# Side-chain swaps in a nanobody against a Sphingomonas response regulator

The target is a response regulator receiver domain-containing protein from Sphingomonas.

Target sequence: MQADTDTRALRLLVVEDEAIIAMLVEDALTMAGHVVVGVAESAGEALDLAAREPIDLALCDVRLAENDSGIAVARALSARGIPCLYVSGNCPTEADHPLIVGCVGKPFATAALSRAVEAAYRIAQGEREVAVPKSMHLFARD

Starting nanobody, numbered sequentially rather than by an antibody scheme: EVQLVESGGGVVQPGGSLRLSCVASRITFRLGIMAWYRQTPGNQRDWLATILRDGEGFYADSVKGRFTVSRDNAKNTVYLQMNSLRPEDTALYYCRDNPSGYWGQGTLVTVSS

The predicted pose of the binder on its target:
Amino acid sequence: MQADTDTRALRLLVVEDEAIIAMLVEDALTMAGHVVVGVAESAGEALDLAAREPIDLALCDVRLAENDSGIAVARALSARGIPCLYVSGNCPTEADHPLIVGCVGKPFATAALSRAVEAAYRIAQGEREVAVPKSMHLFARD
Amino acid sequence: EVQLVESGGGVVQPGGSLRLSCVASRITFRLGIMAWYRQTPGNQRDWLATILRDGEGFYADSVKGRFTVSRDNAKNTVYLQMNSLRPEDTALYYCRDNPSGYWGQGTLVTVSS
Repeated sequence: MQADTDTRALRLLVVEDEAIIAMLVEDALTMAGHVVVGVAESAGEALDLAAREPIDLALCDVRLAENDSGIAVARALSARGIPCLYVSGNCPTEADHPLIVGCVGKPFATAALSRAVEAAYRIAQGEREVAVPKSMHLFARD
Repeated sequence: EVQLVESGGGVVQPGGSLRLSCVASRITFRLGIMAWYRQTPGNQRDWLATILRDGEGFYADSVKGRFTVSRDNAKNTVYLQMNSLRPEDTALYYCRDNPSGYWGQGTLVTVSS
């Protein structure tokens, strides 16, 4: 059958300050054939990575350590033109930026995470009628 | 195989302007979200600007206000207008197509008196 020519390996940034969760997310995305360019625990680290590496999409845990939040990180990354997807046990209802595509609810299945990332990427590129997993909530787009 | 081709580089004096262009080598390849990077010898590439399919642009602080990214989708071309150039802007400039991950080979910009 026609190979999946539109699903090239994505270069992903993971924003997560809990090492075990970061490792699980990284494993899931790597198993799906993507490249995790880095794991950032803060806005500063995320922006440094994005300045040095091409990033196709950032996956941002909403809750981060003490002085940072994944919402602030996603806002900063999207202001650089990087598509973003939240991960949260309590997803926000709306986004601050059209490149913040949606949110994956916790708990999530490993396969659902990779599909959500791929869907979010395609939506950010302007694709229409992209199927999303049930655990993914899309934010309104105009 | 598709390649991106940058052009418009050259030698200019400080304070001068240049306009870079980025196209695909094959007419059937449509450019998506595009980004510009630059690289100096011995350093990693620095992100400069990103442009969405609808023409909205985003900029690194180091170039904000001096550089403008734009596109003409009918011509399948992306541009980087560089004004008020400084010696520290001397670099090899690359475009990258986000959907494909393809890079160009770069165009050299030299800013010197």

All structures and binding effects here are model predictions, so experiments might show something different.

## 1. N98S

The swap N98S, in the nanobody's CDR3, is predicted to be strongly deleterious. Asn98 hydrogen-bonds through its side chain to target Asp56, Tyr121 and Gln125, and through its backbone to target Arg8 and Tyr121. The variant cannot be placed reliably on the target, perhaps because serine is too short and has too few polar groups to sustain that network.

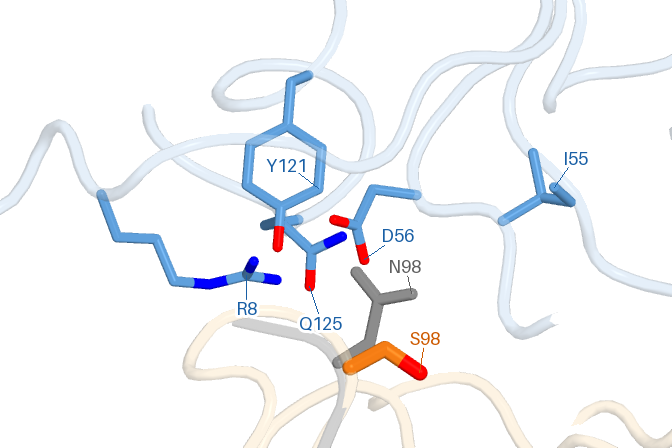
N98S laid onto the parent's pose, with the old side chain gray, the new one orange and target residues, including Arg8, Asp56, Tyr121 and Gln125, blue. In every panel, a dashed line is a polar contact in that particular model; some don't hold up in repeat predictions, and the text doesn't count them.

## 2. T50H

With T50H in CDR2, the variant is far inferior by the score. Thr50 hydrogen-bonds to the backbone of target Arg80 and rests against the adjacent Gly81, at the end of a helix. No dependable binding mode emerges for histidine, whose ring may be too large to sit so near the target's main chain.

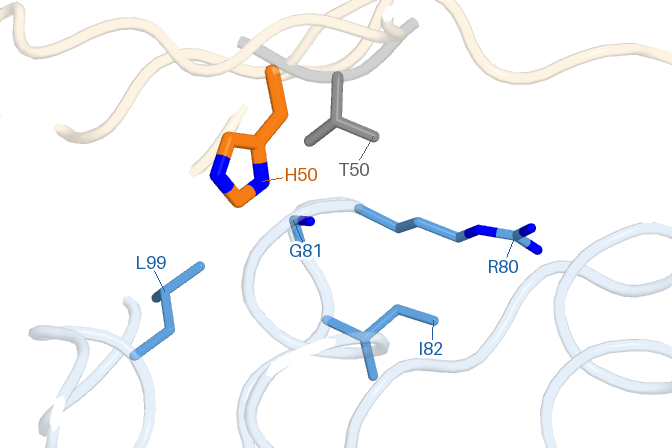
T50H beside target Arg80, Gly81, Ile82 and Leu99.

## 3. R53E

Reversing a CDR2 charge with R53E is predicted to be highly deleterious. Arg53 donates a hydrogen bond to the backbone of target Gln125. Glutamate cannot do this, and its charge might be unwelcome near target Glu127, although the variant's placement is too uncertain to tell.

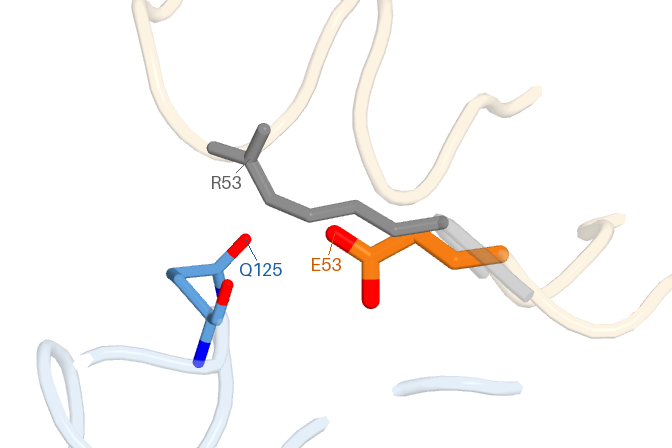
R53E beside target Gln125.

## 4. T50D

The T50D variant is much inferior to the parent sequence by the score, and its modelled complex is unreliable. Aspartate is close to threonine in size, but lacks a hydroxyl to donate to the backbone of target Arg80. Burying a charge against target Gly81 would probably be costly too.

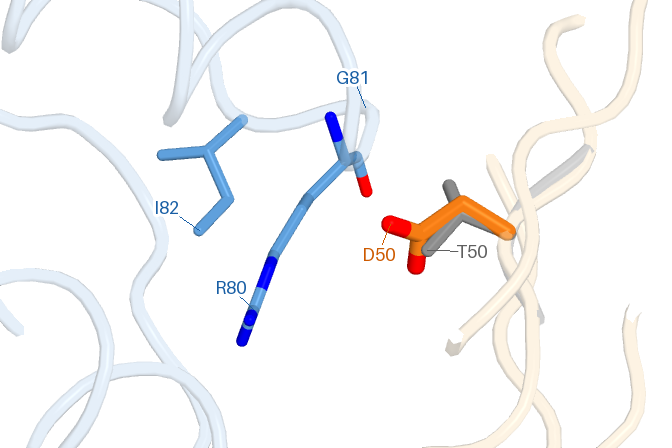
T50D laid onto the parent's pose, with target Arg80, Gly81 and Ile82.

## 5. G101L

In CDR3, G101L is predicted to be severely deleterious. Gly101 only grazes target Arg8, yet leucine leaves the nanobody without a convincing position on the target. The loop may need glycine's backbone freedom, or may have no room for a side chain here.

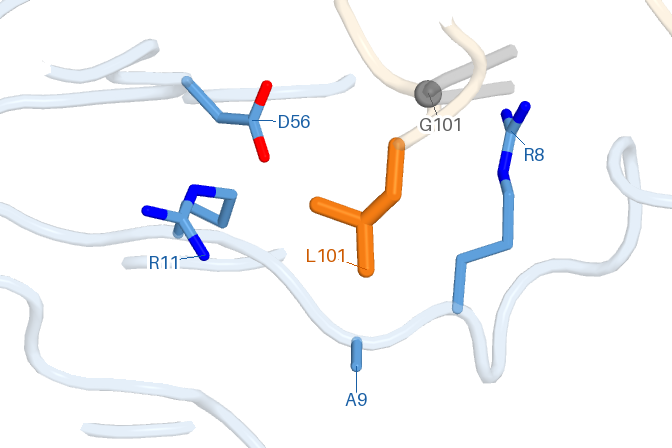
G101L near target Arg8, Ala9, Arg11 and Asp56.

## 6. P99D

Another CDR3 swap, P99D, gives a variant that is far inferior by the score. Pro99 lies against target Gln125, and its backbone hydrogen-bonds to target Arg8. There is no trustworthy complex to inspect for aspartate, but a small charged group plausibly makes a poor substitute for proline's nonpolar surface.

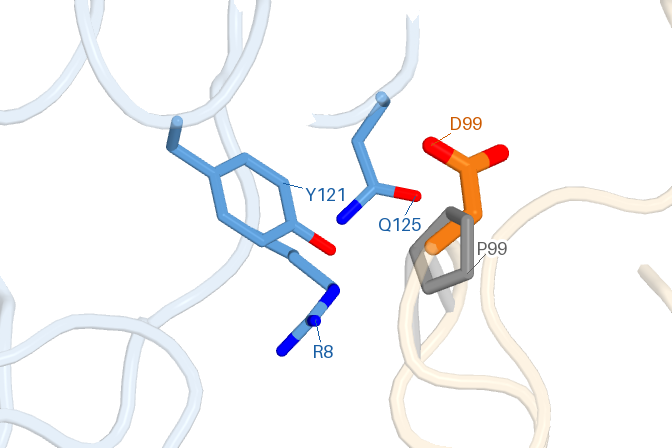
P99D with target Arg8, Tyr121 and Gln125.

## 7. R53P

R53P is predicted to be beneficial, and this variant becomes the parent sequence. Pro53 gives up arginine's hydrogen bond to the backbone of target Gln125 and packs against that residue instead. In CDR1, Ile33 gains a backbone hydrogen bond to the same glutamine and a contact with target Pro83.

The arginine's bond is therefore dispensable in the model. That suggests R53E suffers more from what glutamate brings than from what is removed.

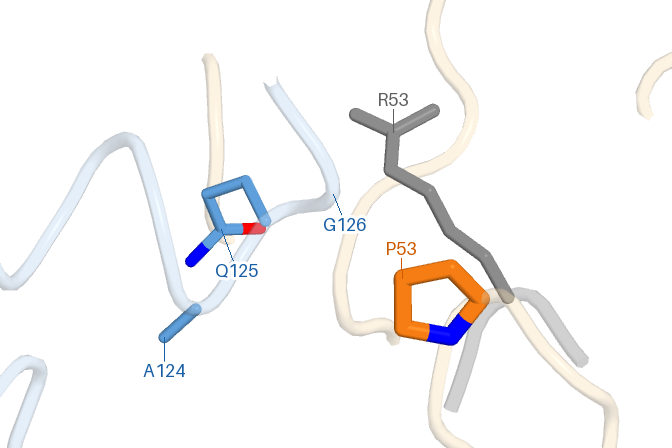
R53P next to target Ala124, Gln125 and Gly126.

## 8. S100I

By the score, adding S100I in CDR3 makes an inferior variant. Ser100 only brushes target Arg8 in this parent, and isoleucine finds no lasting partner, but the neighbors shift. Nanobody Asn98 loses its backbone bond to target Arg8 while gaining packing against target Asp56 and Tyr121. Nanobody Pro99 trades target Gln125 for Arg8, and nanobody Arg96 no longer lies near that arginine's like charge. The lost bond and Gln125 contact may outweigh the gains.

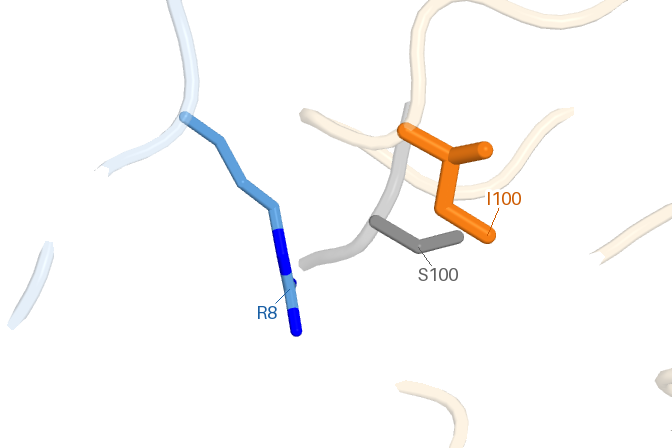
S100I near target Arg8.

## 9. P53L and P99F

Together, P53L and P99F are superior by the score, and both are carried forward. Leu53 and Phe99 each keep the contact that proline makes with target Gln125. The backbone of Phe99 now bonds to target Tyr121 as well as Arg8, and nanobody Asn98 gains packing against target Asp56.

Meanwhile, nanobody Arg45 approaches the like charge of target Arg11, and nanobody Phe58 loses touch with target His97. Larger nonpolar side chains may enclose Gln125 better, but neither swap can be credited alone.

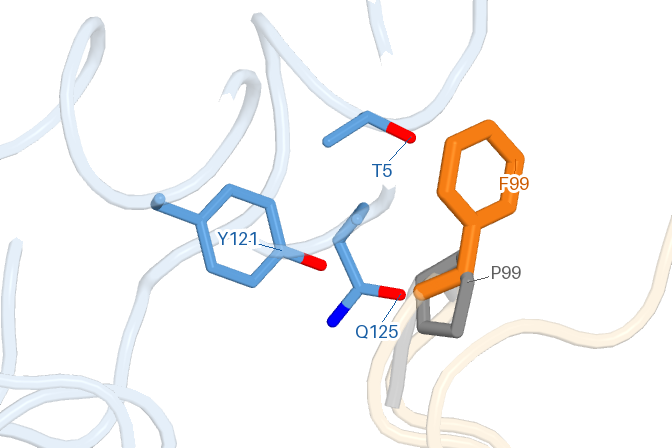
P99F with target Thr5, Tyr121 and Gln125.

## 10. F58P

The CDR2 swap F58P is predicted to be beneficial and joins the parent sequence. Phe58 covers target Ala79, Arg80 and Gly81, whereas proline reaches only the first two. Nanobody Leu52 also loses its contact with target Leu99, so added packing does not explain the gain. Possible reasons are a stiffer backbone, or relief of repulsion now that nanobody Arg45 is no longer close to target Arg11.

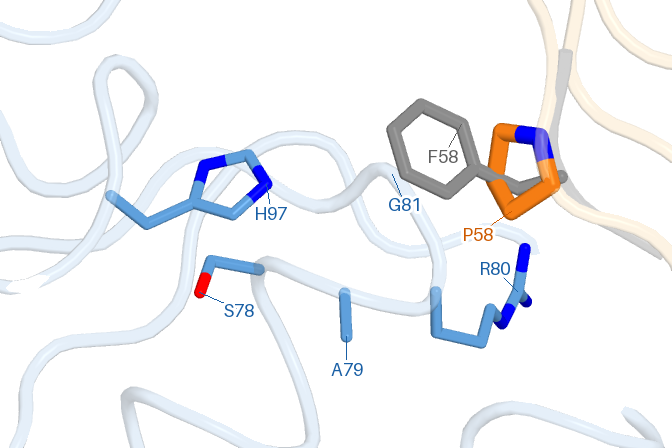
F58P with target Ser78, Ala79, Arg80, Gly81 and His97.

## 11. S100G

Removing a side chain with S100G is predicted to be strongly deleterious. Serine and glycine make the same backbone hydrogen bond to target Arg8, so the contacts offer no explanation. Glycine may loosen a loop that needs to hold its backbone in one shape.

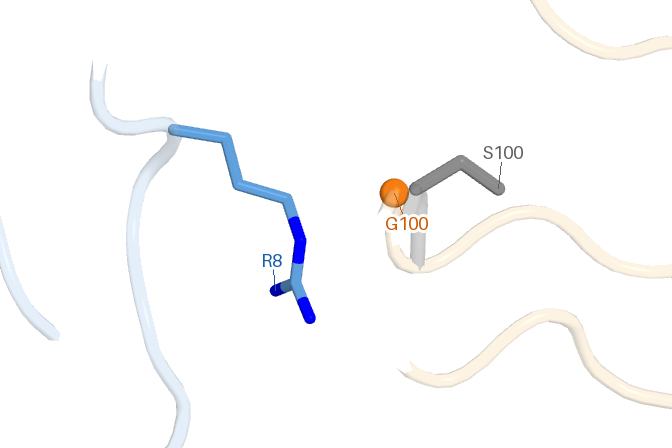
S100G beside target Arg8.

## 12. F99Y

F99Y yields a variant that is superior by the score and takes over as the parent sequence. Tyr99 retains the backbone bonds to target Arg8 and Tyr121 and the packing against target Gln125. It also packs against target Tyr121 and Glu127, and hydrogen-bonds to that glutamate. Since the swap adds only a hydroxyl, a good donor for a carboxylate, this bond probably helps settle the ring.

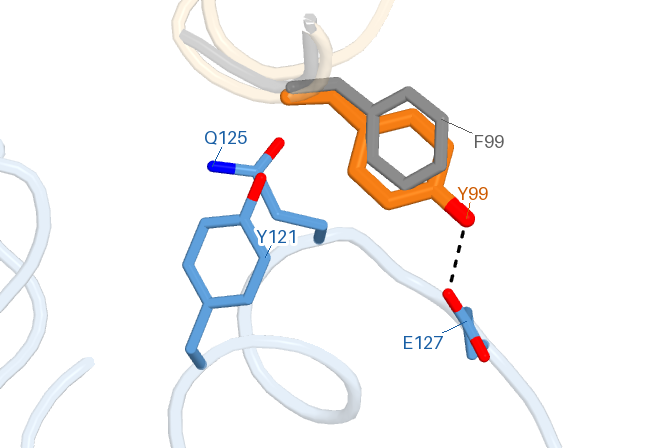
F99Y among target Tyr121, Gln125 and Glu127.

## 13. G32P

In CDR1, G32P leaves the design far inferior by the score. Both glycine and proline make only glancing contact with target Gln125, but framework Trp47 loses its packing against target Ala51. Proline may force a backbone change that shifts how the whole nanobody sits.

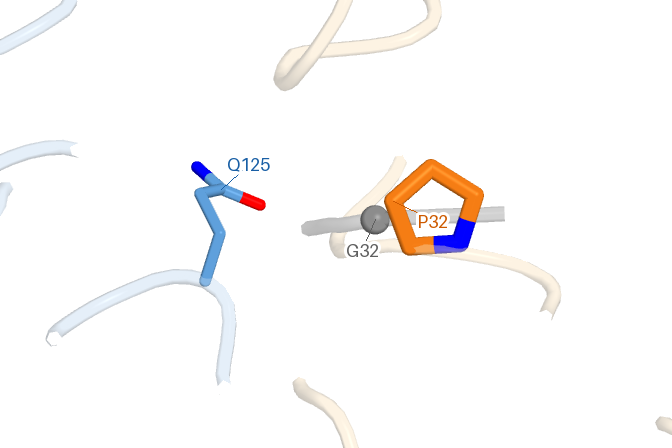
G32P near target Gln125.

## 14. T50Q

The prediction for T50Q is sharply deleterious, with no well-defined complex. Glutamine can donate a hydrogen bond, as Thr50 does to the backbone of target Arg80, but it is probably too long for the space beside target Gly81.

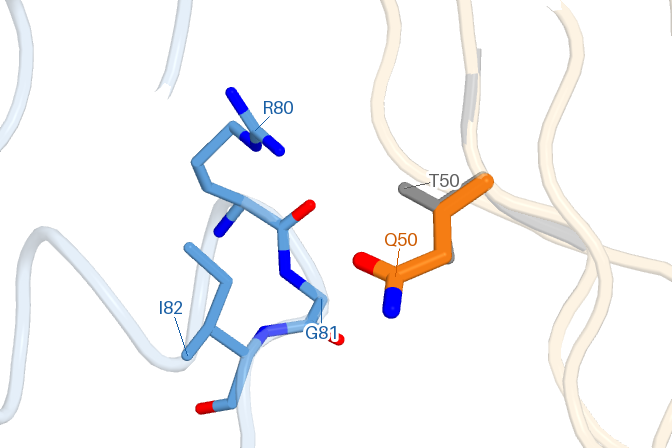
T50Q laid onto the parent's pose, with target Arg80, Gly81 and Ile82.

## 15. T50S and S100R

A variant pairing T50S with S100R is inferior by the score, so neither swap is kept. Ser50 hardly reaches target Arg80, losing both threonine's hydrogen bond and its packing against target Gly81. Arg100 preserves the backbone bond to target Arg8, though it adds a positive charge near that arginine. The lost contacts hint that threonine's methyl group positions its hydroxyl, but either swap could be responsible.

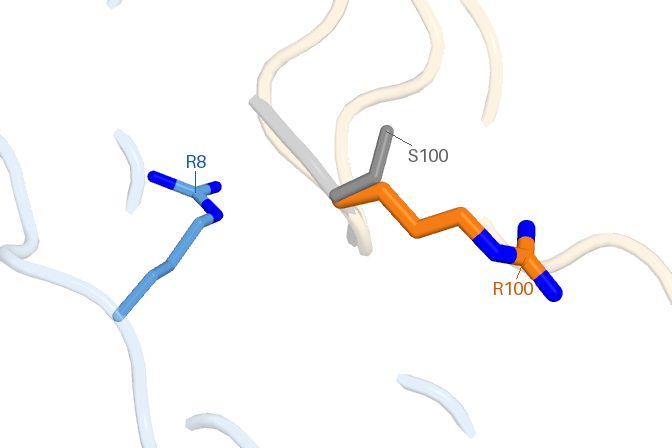
S100R beside target Arg8.

## The resulting design

The best design is variant 12, which carries R53L, F58P and P99Y relative to the start. It is far superior to the starting nanobody by the score, and its interface is predicted with confidence.

Final sequence: EVQLVESGGGVVQPGGSLRLSCVASRITFRLGIMAWYRQTPGNQRDWLATILLDGEGPYADSVKGRFTVSRDNAKNTVYLQMNSLRPEDTALYYCRDNYSGYWGQGTLVTVSS

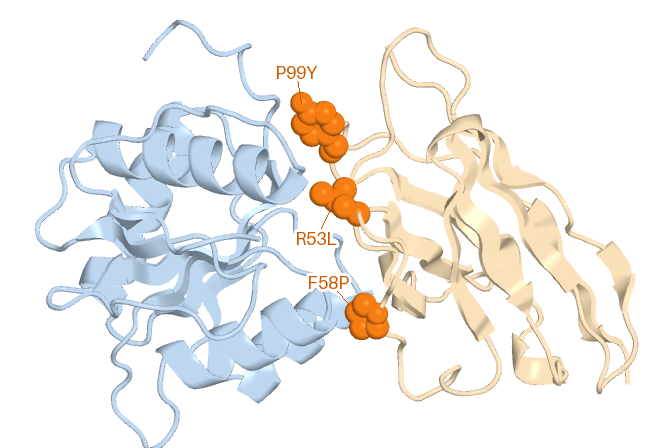
The whole final complex, with the target pale blue, the nanobody pale orange and the side chains that differ from the start as orange spheres.

## What this target wants from a binder

Around target Tyr121, Gln125 and Glu127, the predictions favor uncharged packing combined with well-placed hydrogen bonds. Nanobody Ile33, Leu53 and Tyr99 all lie against Gln125, and the tyrosine's hydroxyl reaches Glu127. They also favor keeping Asn98, Ser100 and Gly101 in CDR3, where the backbone of residues 98 to 100 engages target Arg8.

At target Ala79 to Gly81, the preference is for compact nanobody side chains: threonine at 50 and proline at 58. Further support persists from start to finish, with nanobody Trp47 on target Ala51 and Arg80, nanobody Tyr37 and Trp103 on target Pro54, and a salt bridge from nanobody Arg96 to target Asp56.

The predictions disfavor acidic residues at nanobody positions 50, 53 and 99, larger side chains at 50 and 101, serine at 98, isoleucine or glycine at 100, and proline at 32. Positions 32, 100 and 101 make little side-chain contact with the target, so sparse contact is no assurance that a residue is free to change.